Designing a minibinder against 6-carboxy-5,6,7,8-tetrahydropterin synthase

The target is 6-carboxy-5,6,7,8-tetrahydropterin synthase, a bacterial enzyme from Pseudomonadota.

Target sequence: MFELSQTFAFDAAHTLKRQVSPEEAAGSRRIHGHTYTAEVIVRGERQADSGMVVDLAELRAVIAGIRNQLDHHFLDEVAGLGAPTLENLCVFIHERARQQIPQVSAVVVSRAAGDRCEYRPGPDHGAAA

The starting binder has 65 residues: FDFEIYKEGGYVTLILEIGDRTIIIRIPISPDIDPEREMRRLLREVEGVPDDIIDFIIKVLRKLL

In silico complex, binder last:
Amino acid sequence: MFELSQTFAFDAAHTLKRQVSPEEAAGSRRIHGHTYTAEVIVRGERQADSGMVVDLAELRAVIAGIRNQLDHHFLDEVAGLGAPTLENLCVFIHERARQQIPQVSAVVVSRAAGDRCEYRPGPDHGAAA
Amino acid sequence: FDFEIYKEGGYVTLILEIGDRTIIIRIPISPDIDPEREMRRLLREVEGVPDDIIDFIIKVLRKLL
Repeated sequence: MFELSQTFAFDAAHTLKRQVSPEEAAGSRRIHGHTYTAEVIVRGERQADSGMVVDLAELRAVIAGIRNQLDHHFLDEVAGLGAPTLENLCVFIHERARQQIPQVSAVVVSRAAGDRCEYRPGPDHGAAA
Repeated sequence: FDFEIYKEGGYVTLILEIGDRTIIIRIPISPDIDPEREMRRLLREVEGVPDDIIDFIIKVLRKLL
């Protein structure tokens, strides 16, 4: 059983000024932007013919598609993300990566400030939720 | 990088943290000043800010305005 991973970075912003929460209303005229780092982790056995768990070129292509949905976007406007939290970013990335690569087992998202979230659902949780 | 951008007190303020530097840019809100052009001009004077980051900050500034 092997684990492989690839990381990618994206820059994104979120705005609170047009939201209705009391905390967001107090900061409603502010927009925050961050560099995020994501790690997509795959787990499995080597395939007999290739010796690979997954084709890393395929994993990179899937990651690039996900990155394009996040990079230079306002996260509060990204369809399917919900609130622009590290937790929701993890779930968002995991669901989309797993749709194409079933061996995706975990996602980690962090920000330059050092905040970090790891999402490692059980074997049956990923795409079925 | 990290940044925060807001309107307050007759100014647009950008606080940009890149590498070990904190850069603060304030632009008066005035009909005589194009805030996007002025922000881009000032950001281009800052060493080490990539053009794609400048473009993203301008995109965010549009949302604020």

The site on the target includes a strand running from Ile31 to Thr35, the loop residues Arg29 and Arg30 just before it, and the strand residues Asp11, Ala12, Ala13 and Ala112. It extends to a loop bearing His72, His73 and Phe74, and to Glu77 in a helix. The binder's first strand pairs with the target's Ile31 to Thr35 through backbone hydrogen bonds, while its second helix lies over the target's Ala12, His72 and Phe74.

All structures and changes in binding described here are computed, and none has been checked by experiment. Each step makes one or more substitutions in the incumbent, the best design so far.

1. What does F1P do at the binder's N-terminus? Predicted binding is greatly improved, and this design becomes the incumbent. Phe1 rests against the target's Asp11 and hydrogen-bonds through its backbone to Thr35, whereas proline only grazes that area. Further along, the binder's Ile5 gains packing against the target's Ile31, and its Glu4 loses packing against Arg30. The strand may settle better, but the contacts do not explain so large a gain.

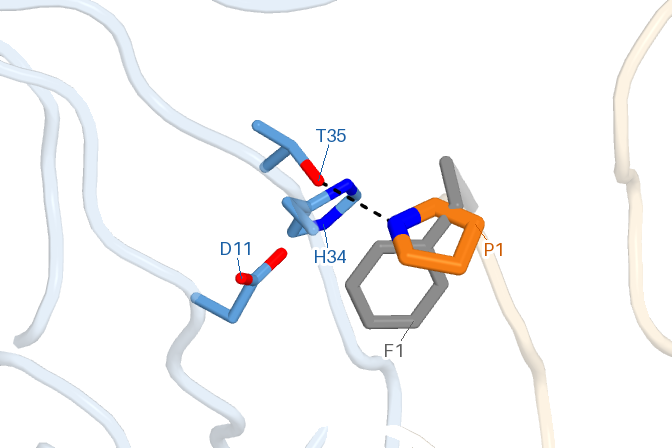
F1P beside the target's Asp11, His34 and Thr35, with the old side chain gray, the new one orange and target residues blue. Dashes in these pictures mark polar contacts in a single prediction; the text goes by what most predictions agree on, which may be fewer bonds.

2. How does F56S, in the binder's second helix, fare? It comes out far behind in the prediction. Phe56 spreads across the target's Asp11, Ala12, Ala13, His72 and His73, while serine offers only a hydrogen bond to His72. A small polar group probably cannot repay the loss of so much buried surface.

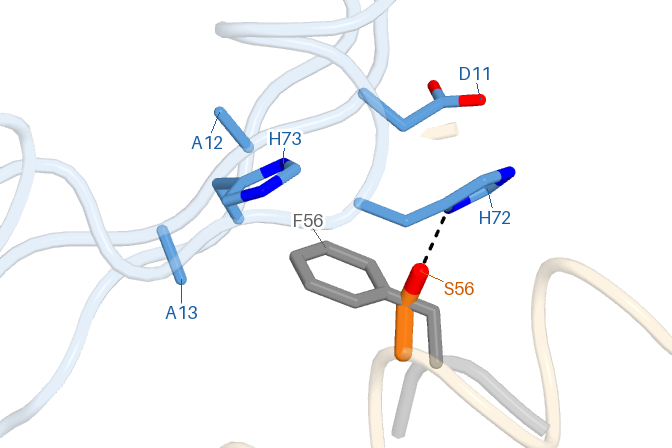
F56S with the target's Asp11, Ala12, Ala13, His72 and His73.

3. What follows from Y6F, which removes a hydroxyl from the binder's first strand? Predicted binding is essentially unchanged, and Tyr6 stays. Either ring lies against the target's Arg30, which suggests that the hydroxyl adds little.

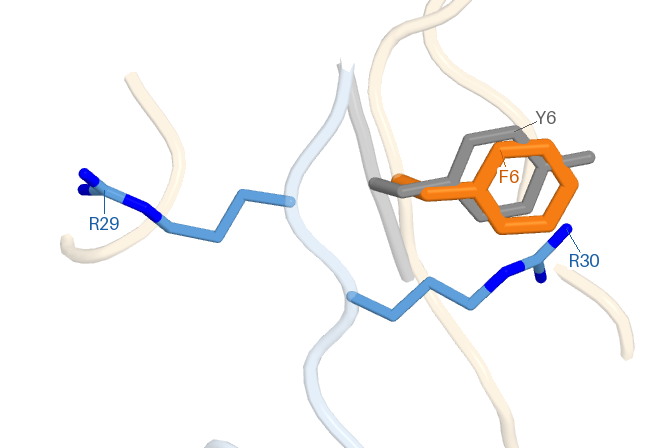
Y6F near the target's Arg29 and Arg30.

4. Suppose neighbouring strand residues change together, as in D2K/F3L? Predicted affinity decreases sharply. Lys2 leans on the target's His34, which Asp2 only brushes in the incumbent, and Leu3 keeps the packing and backbone hydrogen bond that Phe3 makes with the target's Gly33. These contacts leave the loss unexplained. The reversed charge, the missing ring or both could be responsible.

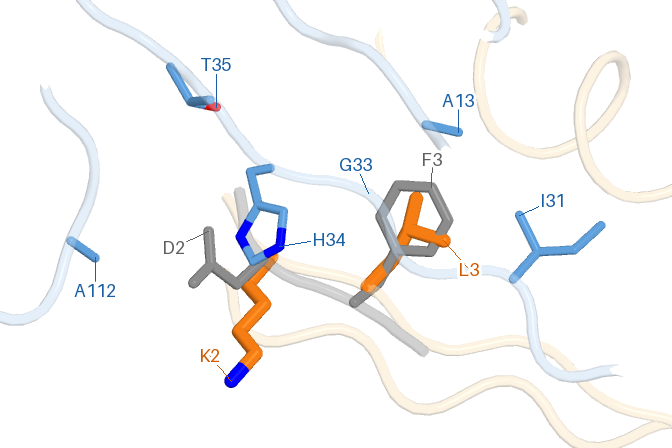
D2K/F3L among the target's Ala13, Gly33, His34 and Ala112.

5. What about D2P/D52L, which removes an acid from both the strand and the second helix? The pair is predicted to be deleterious. Pro2 makes only glancing contact, as Asp2 does. Leu52 keeps a backbone hydrogen bond to the target's His72 and removes a like charge near its Asp11. Any relief may be outweighed by proline's poor fit within a strand, though the two effects cannot be separated.

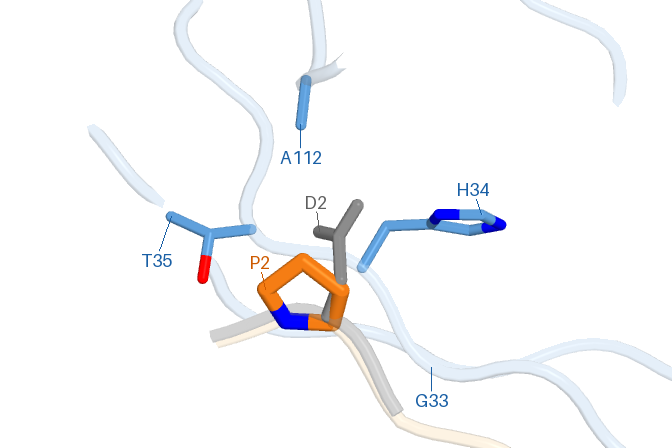
D2P near the target's Gly33, His34, Thr35 and Ala112.

6. And if side chains lengthen but keep their charges, in D2E/K59R? This design comes out ahead in the prediction, and both substitutions are carried forward. Glu2 hydrogen-bonds to the target's His34 and the backbone of Thr35, and packs against His34 and Ala112. Arg59 simply repeats lysine's hydrogen bond to the backbone of the target's His72. Glutamate's extra reach is a plausible explanation, but this step does not isolate it.

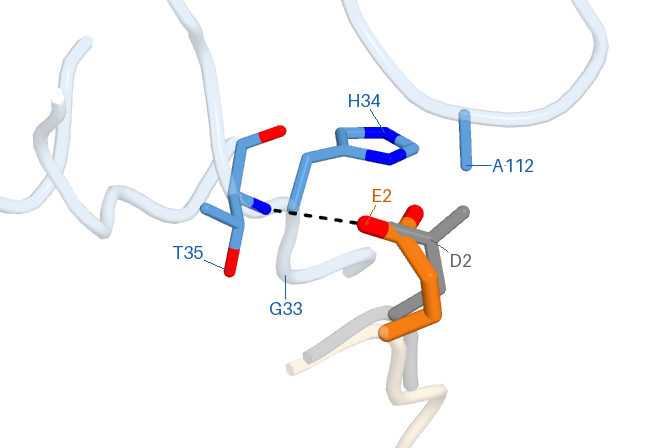
D2E alongside the target's Gly33, His34, Thr35 and Ala112.

7. Where does E2T/F3Y leave the design? Predicted binding is reduced. The shorter Thr2 gives up glutamate's hydrogen bonds to the target's His34 and Thr35, while Tyr3 meets the target's Gly33 just as phenylalanine does. The binder's helix also loses some packing against the target's Asp11 and Ala13. Lost reach at position 2 may matter, although the added hydroxyl at position 3 could contribute.

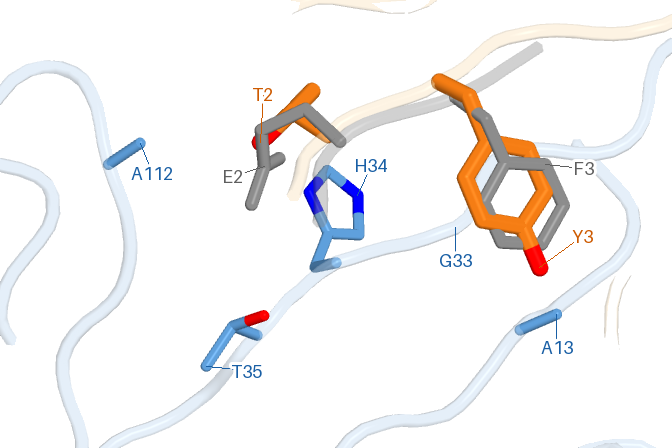
E2T/F3Y with the target's Ala13, Gly33, His34 and Thr35.

8. What does a charge reversal in the strand, E4K, bring? It is predicted to be neutral, so the incumbent stands. Glu4 forms a salt bridge with the target's Arg30 and a hydrogen bond with His32. Lysine loses both but still lies against His32, so those polar contacts seem to be worth little on balance, perhaps because water competes for them.

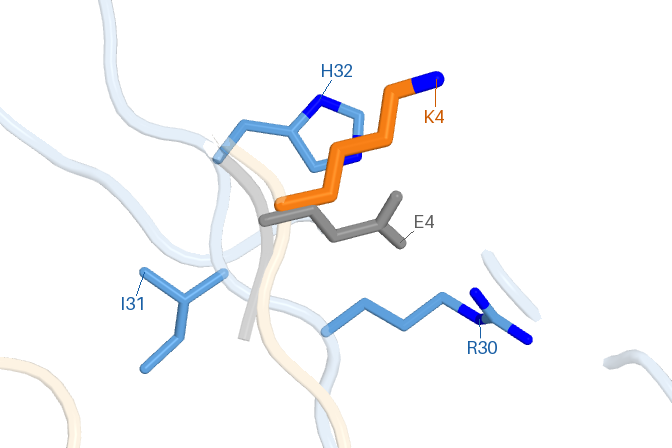
E4K beside the target's Arg30, Ile31 and His32.

9. How does an exchange of rings, Y6H/F56Y, turn out? Predicted affinity stays about level, and neither substitution is kept. His6 still packs against the target's Arg30 and adds a hydrogen bond to it. Tyr56 hydrogen-bonds to the backbone of the target's Ala12 and Ala13 but loses packing against Ala13 and His73, and some contacts elsewhere lapse. Gains and losses may cancel.

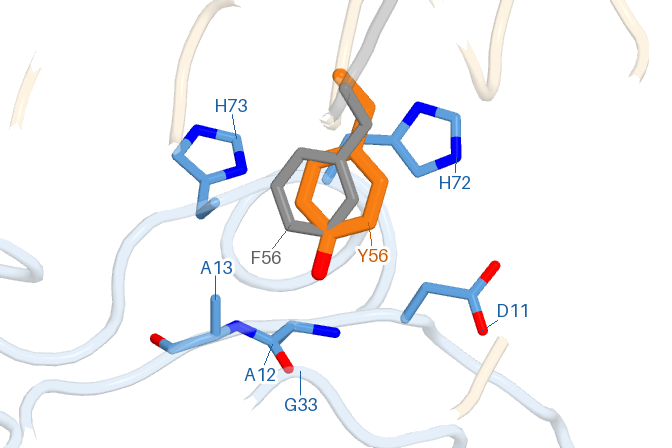
F56Y among the target's Asp11, Ala12, Ala13, His72 and His73.

10. What happens with Y6M/D52Q? The result is expected to be a weaker binder. Met6 takes over tyrosine's contact with the target's Arg30, and Gln52 keeps a hydrogen bond to the target's His72 while adding packing there. Neither local change accounts for the decline. The binder's Ile5 does lose its packing against the target's Ile31, but that also happens in the neutral step 9.

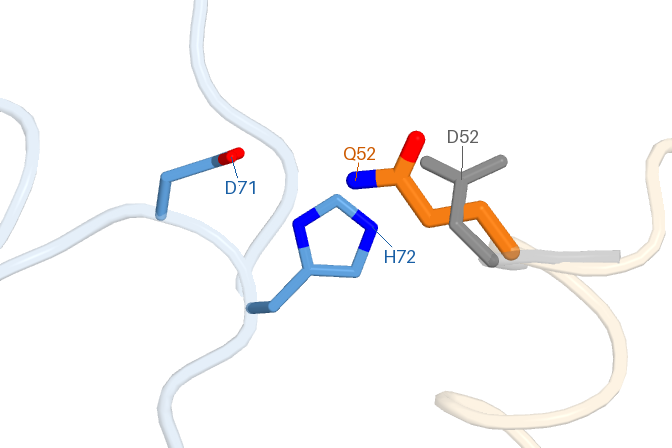
D52Q next to the target's Asp71 and His72.

11. What should we expect of E4Q/F56T? It is predicted to be strongly deleterious. The binder cannot be placed reliably on the target, so there are no new contacts to read. Replacing the broad Phe56 ring with a small polar side chain recalls step 2 and is the likelier cause, since position 4 tolerates lysine, but Gln4 is not tested alone.

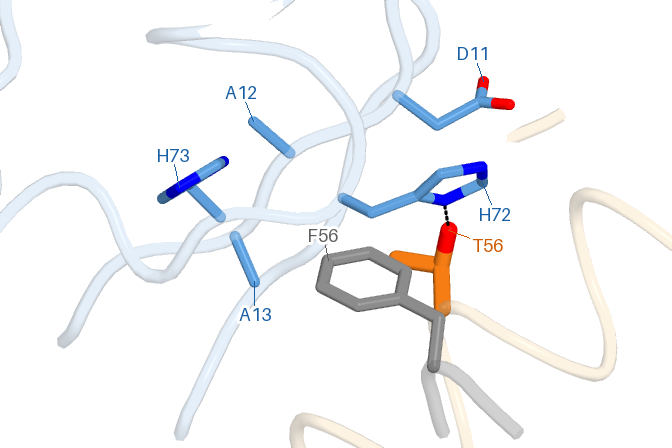
F56T with the target's Asp11, Ala12, Ala13, His72 and His73.

12. How does E2K/F56L compare with the incumbent? Predicted binding is greatly reduced. Lys2 merely skims the target's Gly33, abandoning glutamate's contacts with His34, Thr35 and Ala112. Leu56 still covers the target's Asp11, Ala12 and His72 but no longer Ala13 or His73. Both strand and helix lose contacts, and either may bear the cost.

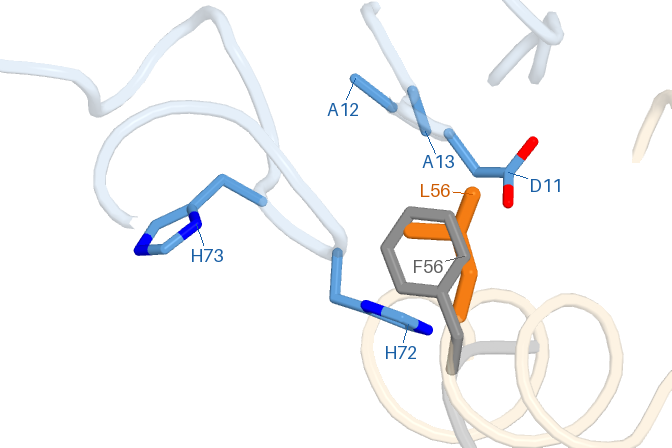
F56L against the target's Asp11, Ala12, Ala13, His72 and His73.

13. What of F56H/K63R, both in the second helix? Predicted affinity decreases. Arg63 reproduces lysine's contacts with the target, including packing against Phe74 and a salt bridge to Glu77. His56 retains only the target's Ala12 and His72 as partners. The smaller, more polar ring is the natural suspect, though arginine's share is unknown.

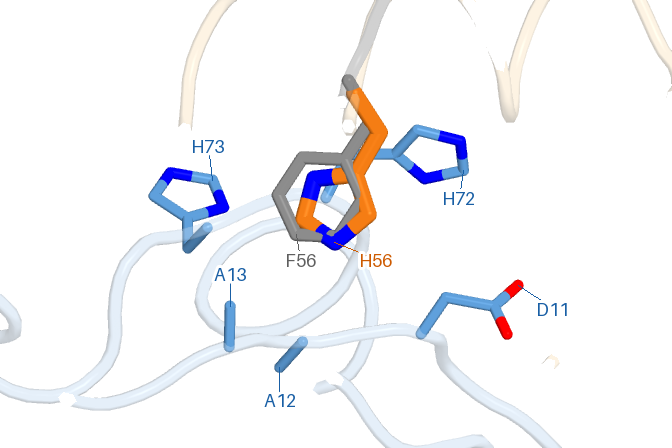
F56H near the target's Asp11, Ala12, Ala13, His72 and His73.

14. What does E2M do on its own? It comes out behind in the prediction. Methionine is long but lacks the carboxylate, and it only brushes the target's Gly33 and His34. The hydrogen bonds to the target's His34 and Thr35 disappear, along with the packing against Ala112. This isolates the value of Glu2 and suggests that reach needs a suitable polar end.

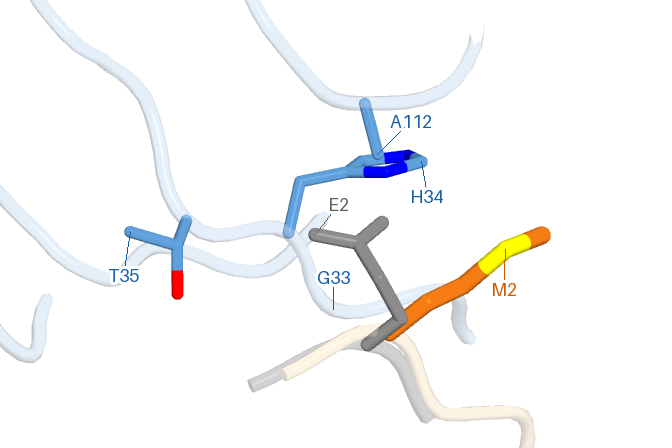
E2M beside the target's Gly33, His34, Thr35 and Ala112.

15. What comes of F3W/T13V, in the binder's first and second strands? The pair is predicted to be beneficial and joins the incumbent. Trp3 keeps the packing and backbone hydrogen bond with the target's Gly33 and extends to Ala13, which the binder's Val60 ceases to touch. A salt bridge from the binder's Glu8 to the target's Arg30 is also lost. Binder position 13 has no lasting target contact before or after. The larger ring may fill the interface better, or valine may steady the binder's sheet.

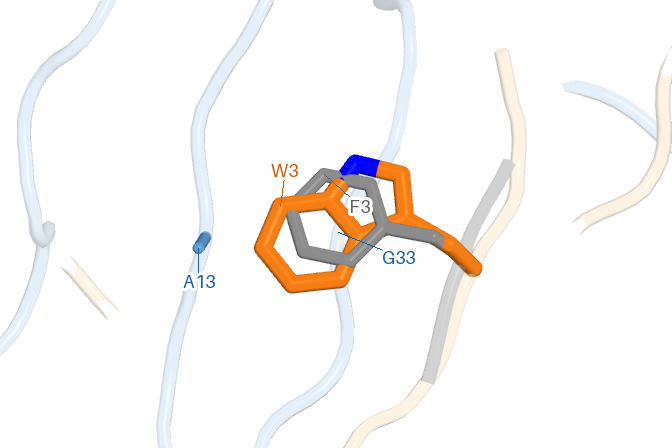
F3W with the target's Ala13 and Gly33.

16. What if lysine goes into both strand and helix, as W3K/R59K? This is expected to be a much weaker binder. Lys3 holds on to the target's Gly33 and forms a salt bridge with Asp11, but loses tryptophan's contact with Ala13. Lys59 bonds to the backbone of the target's His72 as arginine does. The likely reading is that a new charge pair cannot replace a large ring's packing.

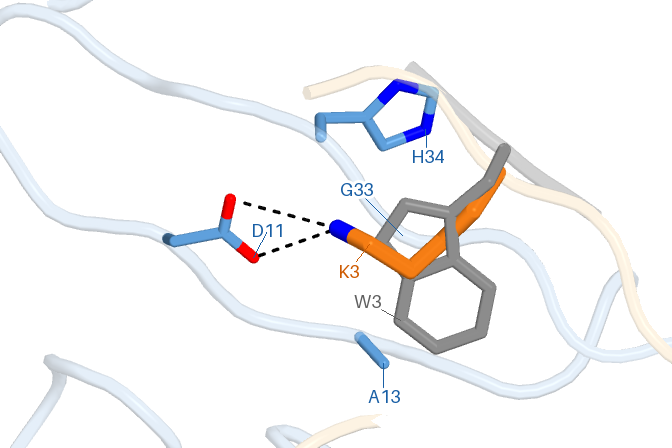
W3K among the target's Asp11, Ala13, Gly33 and His34.

17. And W3Q/F56Y? It falls far behind in the prediction. Gln3 keeps the contacts with the target's Gly33 but not Ala13. Tyr56 again trades packing against the target's Ala13 and His73 for hydrogen bonds to the backbone of Ala12 and Ala13. Because F56Y belongs to a neutral pair in step 9, suspicion falls mainly on the loss of tryptophan, without proof.

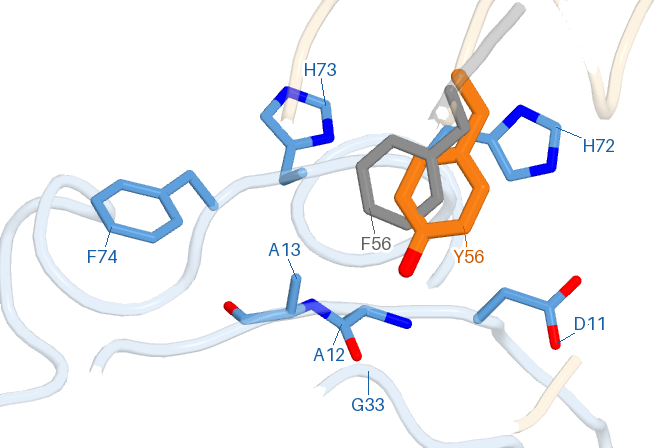
F56Y beside the target's Ala12, Ala13, His72, His73 and Phe74.

18. What is the effect of P1F/D52S, which restores the original first residue? Predicted binding is reduced. Phe1 regains its backbone hydrogen bonding to the target's Thr35, while the binder's Glu2 loses its own bond to that residue. Ser52 still lies against the target's His72, now bonding through its backbone. The direction agrees with step 1, though serine may also play a part.

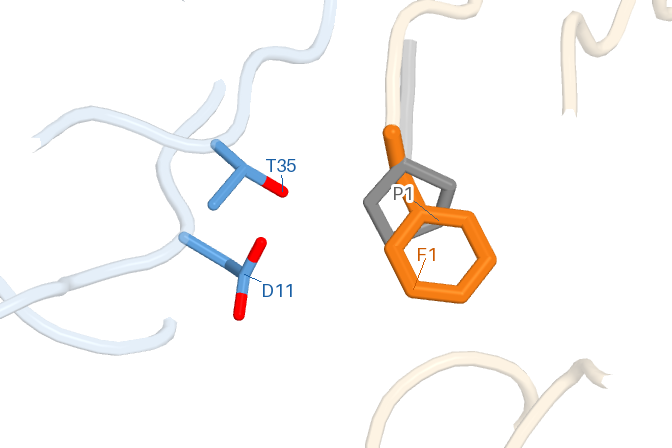
P1F next to the target's Asp11 and Thr35.

19. What does R59V do in the second helix? It is predicted to be neutral, and Arg59 stays. Valine makes no stable contact with the target, so the hydrogen bond to the His72 backbone goes, while the binder's Leu64 shifts from the target's Arg29 to Ile31. That hydrogen bond appears dispensable, which supports Glu2 as the main source of the gain in step 6.

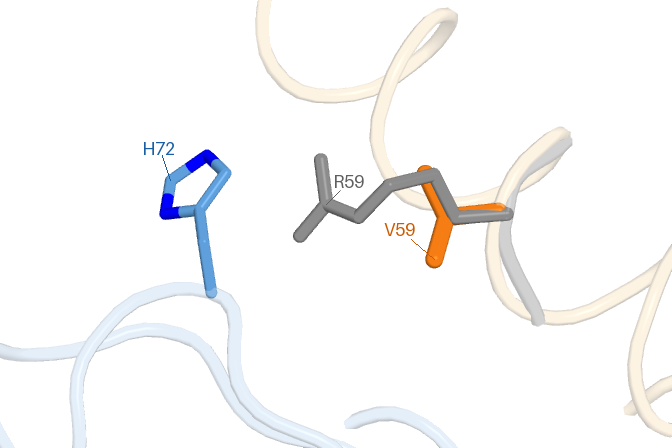
R59V near the target's His72.

The best design overall is the incumbent from step 15, carrying F1P/D2E/F3W/T13V/K59R. It is expected to be a much stronger binder than the starting design, and its interface is modelled with confidence.

Final sequence: PEWEIYKEGGYVVLILEIGDRTIIIRIPISPDIDPEREMRRLLREVEGVPDDIIDFIIRVLRKLL

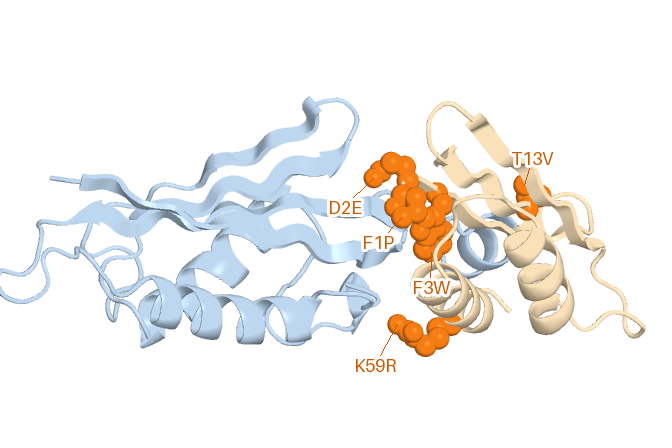
The final complex, with the target pale blue, the binder pale orange and side chains that differ from the start as orange spheres.

What, then, does this target want from a binder? The predictions favor a strand whose backbone pairs with the target's Ile31 and Gly33, with proline rather than phenylalanine at binder position 1. At position 2 they favor glutamate, long and polar enough to hydrogen-bond to the target's His34 and Thr35. At position 3 they favor a large aromatic ring, best of all tryptophan reaching the target's Ala13, though its gain is seen only together with the binder's Val13.

On the helix, the predictions favor phenylalanine at position 56, covering the target's Ala12, Ala13, His72 and His73, with tyrosine a possible alternative. The binder's Ile5 and Val60 against the target's Ile31, and its Lys63 against Phe74 and Glu77, complete the modelled core, although their separate worth is untested. Binder positions 4, 6 and 59 each tolerate a substitution made alone.

The predictions argue against a small polar residue at position 56 and against giving up Glu2. Paired substitutions also warn against leucine or histidine at position 56 and nonaromatic residues at position 3. At those two positions, a new hydrogen bond or salt bridge is not expected to make up for a lost ring.